Client: The target is small ribosomal subunit protein bS6, from unclassified candidate division NC10.

Target sequence: MSGMRSYELIAVYDPALSEEAVEGGIERLRGLIEKGGGQVQEVQKGGKKRLAYEIKKKREGVYVLCRFTATPAALLEVERNLRITESVLRYLSVRVEEPRARRPEGPEKAPVAQATEEAS

Starting binder: GLEELLKEFREYFKKLLEELKGKFSEEQMKDLEQEFDMLMQYLIMISGRSLEELRKRFRKTMKEIVEAIAARQ

Consultant: All structures and outcomes here are computed predictions rather than measurements, and real binding may differ.

Client: What does the binder replacement K56→R do in the first trial?

Consultant: K56, in helix 3, has no lasting contact with the target. The variant ranks higher and becomes the reference, the design to beat. Arginine makes no lasting contact either, so the interface doesn't explain the gain.

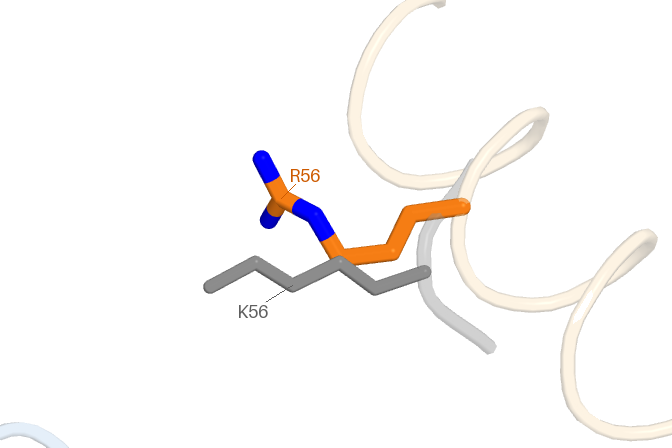
K56→R, with the old side chain gray and the new one orange; target residues, otherwise blue, are too distant to appear. In every panel, a dashed line is a polar contact in that particular model; a bond that most other predictions lack is treated as absent in the text.

Client: And K60→R, in the same helix?

Consultant: K60 only grazes the target's R95 and E97. Predicted affinity holds level, so lysine stays. Arginine forms a salt bridge with E97 and a hydrogen bond to R95's backbone, but R95's nearby positive charge may offset both.

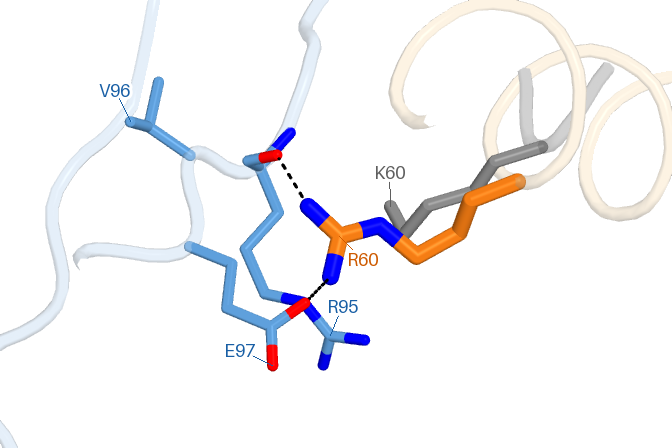
K60→R beside target R95, V96 and E97.

Client: What about Q41→Y?

Consultant: Q41, in helix 2, rests against target Y63. The replacement is predicted to impair binding. Tyrosine also reaches target L51, but the binder shifts and its E33 leaves target Y53. The ring may be hard to accommodate.

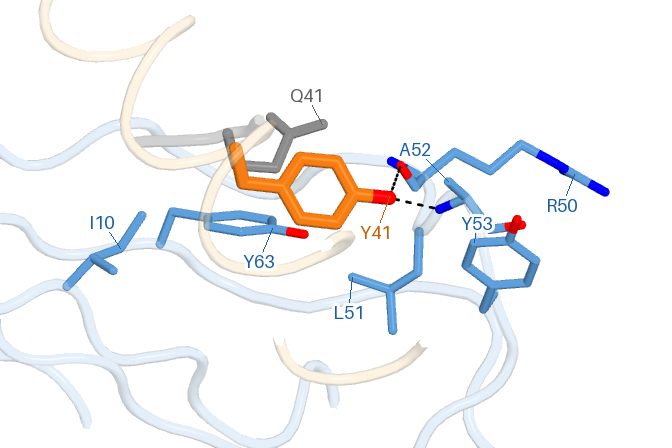
Q41→Y with target L51, Y53 and Y63.

Client: How does E35→D fare?

Consultant: E35, in helix 2, forms a salt bridge with target R90. Predicted affinity rises sharply, and D35 joins the reference. The bridge persists, while binder D37 gains contact with target Y53, and binder M38 with target Y63. Offering the same charge on a shorter side chain may seat the helix better.

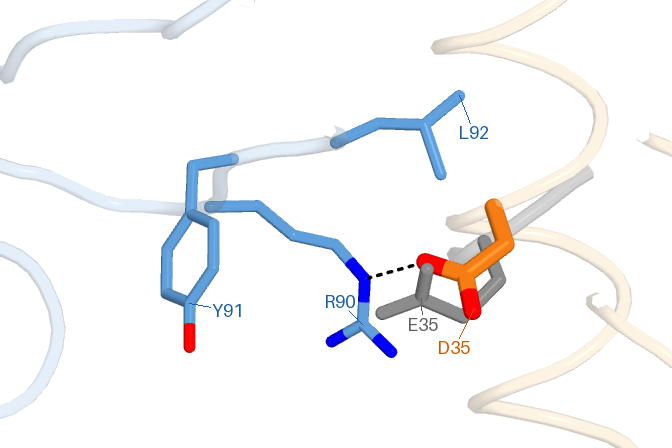
E35→D beside target R90, Y91 and L92.

Client: What happens with M45→F?

Consultant: M45, in helix 2, lies against Q44 and L65 on the target's strands. This is predicted to destabilize the complex. Phenylalanine adds target I10, G46 and Y63, but binder D37 loses its hydrogen bond to the backbone of target A52. A rigid ring may fit less comfortably than flexible methionine.

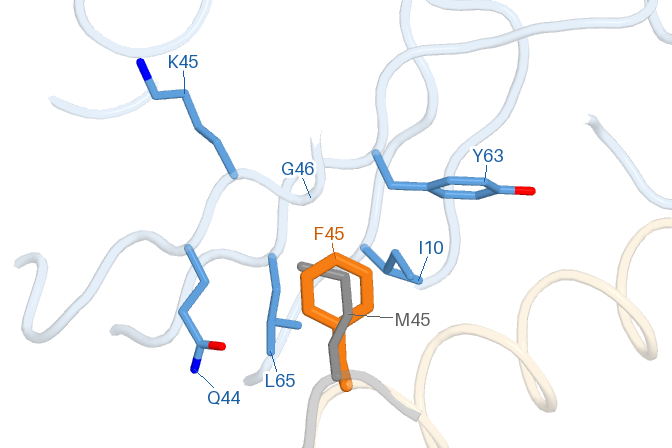
M45→F among target I10, Q44, G46, Y63 and L65.

Client: And E33→W together with M45→W?

Consultant: In helix 2, E33 touches target Y53, and M45 touches target Q44 and L65. The pair ranks lower. W33 finds no stable partner, while W45 spreads across the strands and hydrogen-bonds to Q44. Binder M38 loses target Y63, which suggests crowding, though neither replacement can be blamed alone.

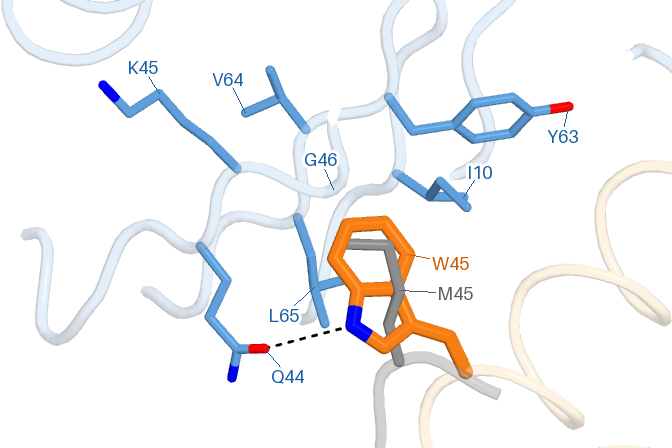
M45→W among target I10, Q44, Y63 and L65.

Client: What about something smaller, M45→N?

Consultant: Methionine's contacts with target Q44 and L65 are again at stake. The replacement is expected to reduce affinity, so M45 stays. Short, polar asparagine only brushes those residues and target I10 and K49, probably leaving this partly hydrophobic patch poorly covered.

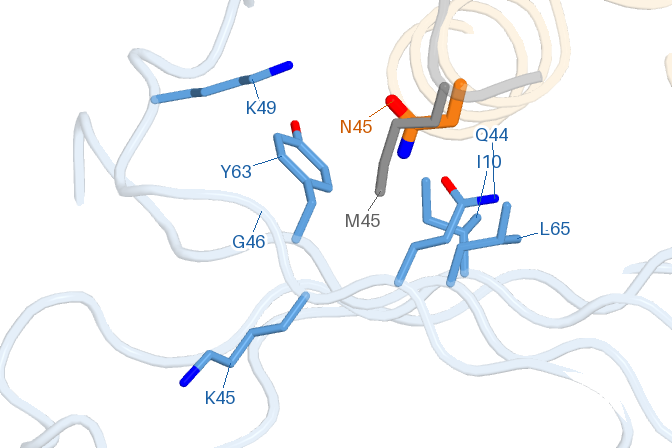
M45→N near target I10, Q44, K49 and L65.

Client: How do E33→R and D37→G do together?

Consultant: Both helix 2 residues touch target Y53, and D37 also contacts target A52, hydrogen-bonding to its backbone. The pair is predicted to improve binding, and both enter the reference. The binder shifts, with R33 still against Y53 and G37 hardly touching that loop. Shedding negative charge near target E54 might help, but this trial can't separate the two.

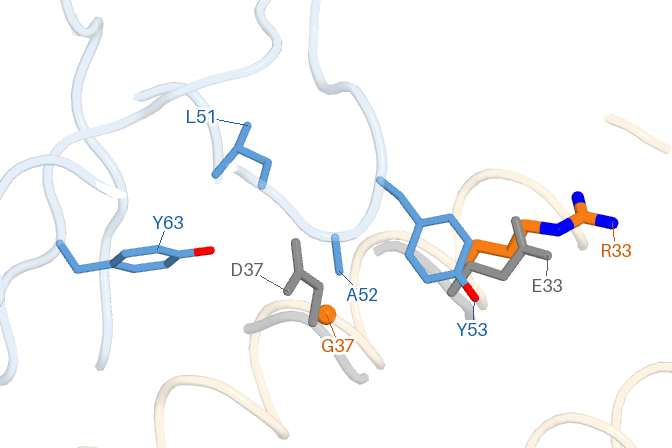
E33→R and D37→G with target L51, A52, Y53 and Y63.

Client: What does R49→I do?

Consultant: R49, in a binder loop, forms a salt bridge with target E8 but sits near the positive target R67. The ranking barely moves, and R49 stays. Isoleucine has no lasting target contact, so losing an attraction and a repulsion together may even out.

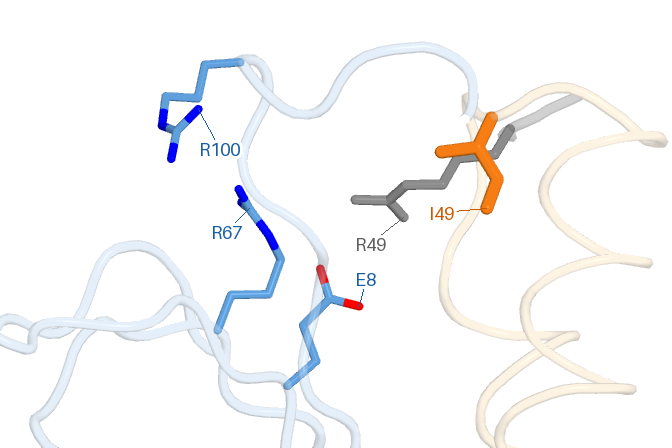
R49→I with target E8, R67 and R100.

Client: And D35→T with Y42→T?

Consultant: D35 pairs with target R90. Y42, also in helix 2, hydrogen-bonds to target E8 and lies across I10, L65 and V94. Predicted affinity falls steeply. T35 hydrogen-bonds to R90 and touches target L92, while T42 retains only I10. Losing the salt bridge and losing the ring could both contribute.

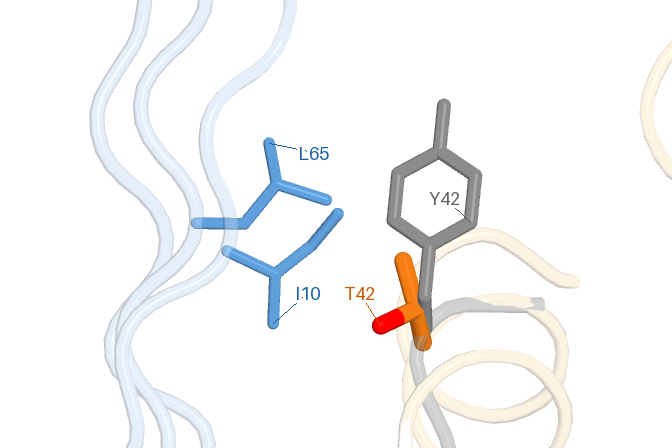
Y42→T near target I10 and L65, with the old binder overlaid on the new pose.

Client: What about G37→M plus R57→L?

Consultant: G37 skims target A52, Y53 and Y63. R57, in helix 3, forms a salt bridge with target E8 and touches V96. Expected affinity is about the same, so neither is kept. Methionine nestles against target L51, A52, Y53 and I55, while leucine loses the bridge. A gain may cancel a loss, or both may matter little.

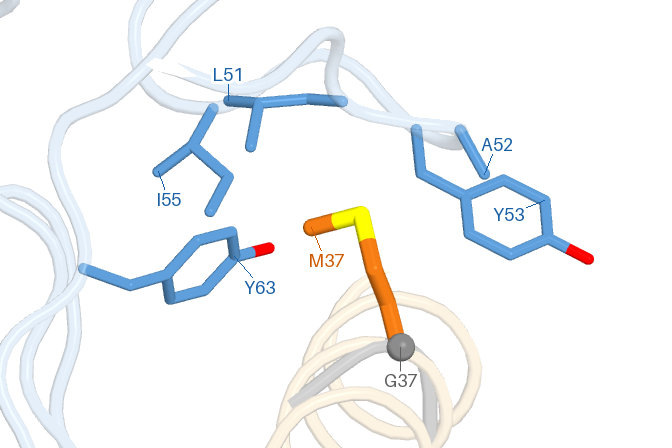
G37→M among target L51, A52, Y53 and I55, with the old binder overlaid on the new pose.

Client: How does Q34→K with Q41→I fare?

Consultant: Q34, in helix 2, touches target I55 and hydrogen-bonds to target R90 and the backbone of E54. Q41 now contacts target I10 and Y63. This variant ranks lower. K34 loses both hydrogen bonds and brings positive charge beside R90, while I41 keeps its contacts and adds target K49. Lysine looks the likelier cause, though it isn't isolated.

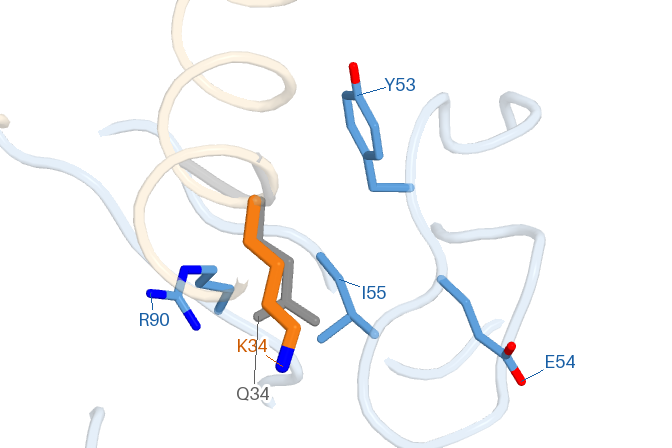
Q34→K beside target Y53, E54, I55 and R90.

Client: And Q34→F alone?

Consultant: Glutamine bonds to target R90 and the E54 backbone, as before. Replacing it is predicted to destabilize the complex. Phenylalanine touches target Y53, E54, I55 and R90 but cannot make those hydrogen bonds, and binder K60 loses its own to target R95's backbone. Polar bonding seems to matter more here than bulk.

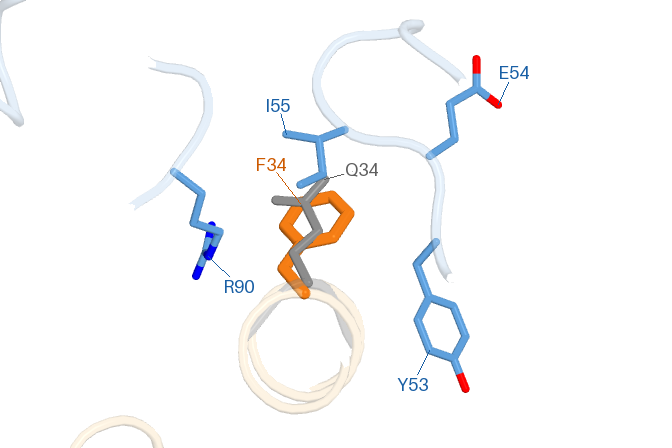
Q34→F beside target Y53, E54, I55 and R90.

Client: What does S47→T change?

Consultant: S47 sits in a binder loop without a regular target partner. Predicted binding is essentially unchanged, and serine stays. Threonine finds no partner either, which probably explains the tie.

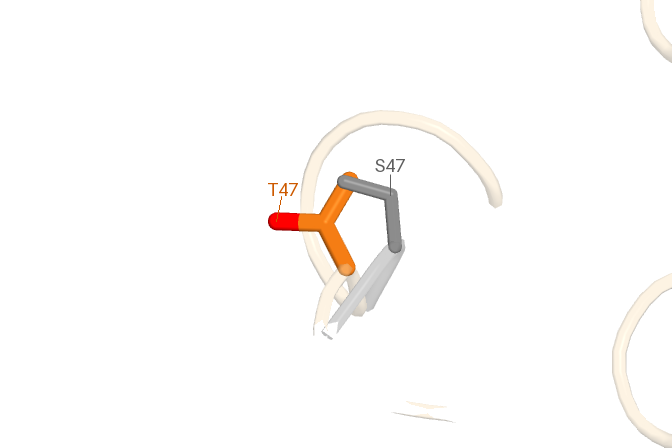
S47→T, with the old binder overlaid on the new pose and no target residue close enough to draw.

Client: What about Y42→I?

Consultant: Tyrosine covers target I10, L65 and V94 while hydrogen-bonding to E8. The replacement is expected to reduce affinity. Isoleucine holds only I10, as threonine did, and binder M38 loses target Y63. Hydrophobicity alone apparently can't substitute for tyrosine's reach and hydroxyl group.

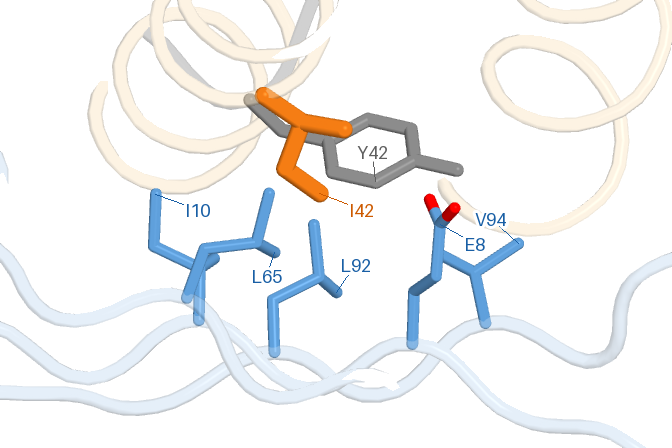
Y42→I with target E8, I10, L65, L92 and V94.

Client: How does Q41→M do?

Consultant: Q41 leans on target I10 and Y63. The variant ranks level with the reference, which stands. Methionine keeps both contacts and adds target K49. Given the lower-ranked variants with tyrosine and isoleucine, a flexible, unbranched chain may suit this spot, although isoleucine came with another replacement.

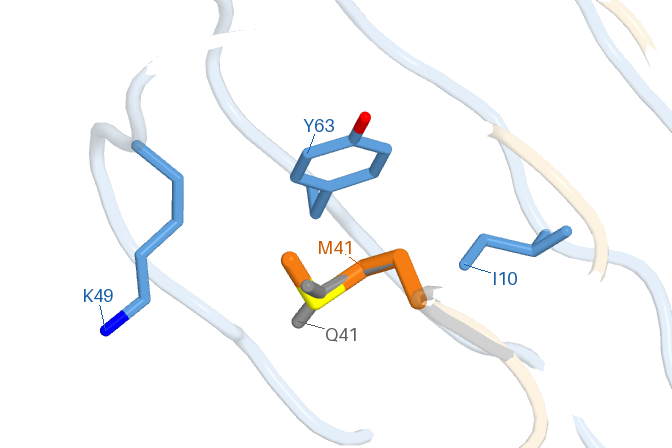
Q41→M near target I10, K49 and Y63, with the old binder overlaid on the new pose.

Client: And S47→G?

Consultant: This loop serine has no persistent target contact. Predicted affinity hardly changes, so it stays. The binder shifts and its F13 meets target Y53, but glycine itself engages nothing, suggesting a tolerant position.

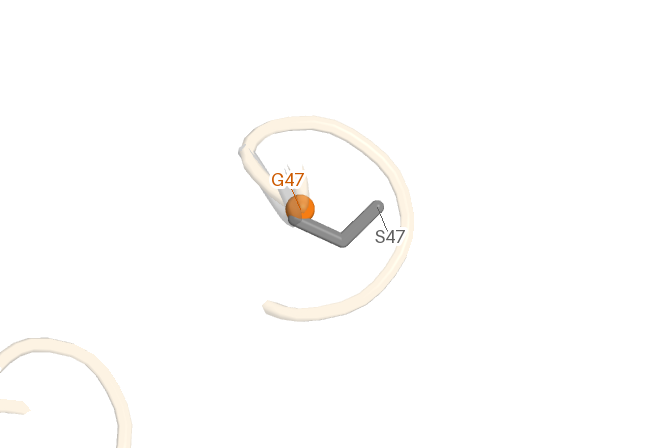
S47→G, with the old binder overlaid on the new pose and no target residue close enough to draw.

Client: What happens with the reversal R33→E?

Consultant: R33 rests on target Y53. The ranking is about the same, and R33 remains. Glutamate touches Y53 too, so charge here seems unimportant. That points to D37→G as the source of the earlier paired gain, perhaps through removing aspartate, since the variant carrying M37 also held level.

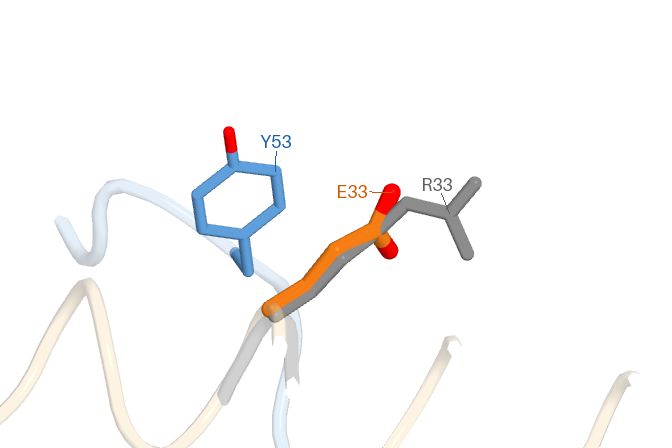
R33→E beside target Y53.

Client: Which design ranks highest overall?

Consultant: The one carrying E33→R, E35→D, D37→G and K56→R. It ranks far above the start, and its interface is predicted with confidence.

Final binder: GLEELLKEFREYFKKLLEELKGKFSEEQMKDLRQDFGMLMQYLIMISGRSLEELRRRFRKTMKEIVEAIAARQ

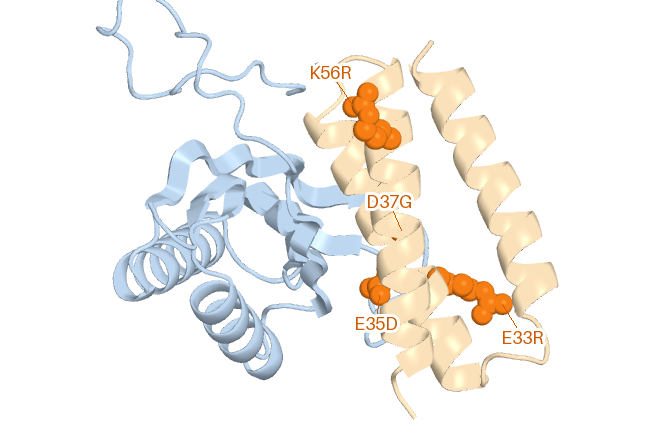
The final complex, with the target pale blue, the binder pale orange and side chains that differ from the start as orange spheres.

Client: So what does this target want from a binder?

Consultant: The predictions favor a helix laid across the target's strands, with binder M38, Y42 and M45 covering the hydrophobic surface around target I10, L65 and L92. Tyrosine is preferred at 42 and flexible methionine at 45, while M38's role is inferred from contacts alone. Beside target R90, they favor a short acid at binder position 35 and hydrogen-bonding glutamine at 34. Glycine appears preferable to aspartate at 37, glutamine or methionine suits 41, and arginine is favored at 56 for no evident reason. Positions 33, 47 and 49 look more forgiving.

They disfavor smaller side chains at 42, rings at 34, 41 or 45, asparagine at 45, and probably positive charge at 34. Touching more of the target does not by itself raise predicted affinity.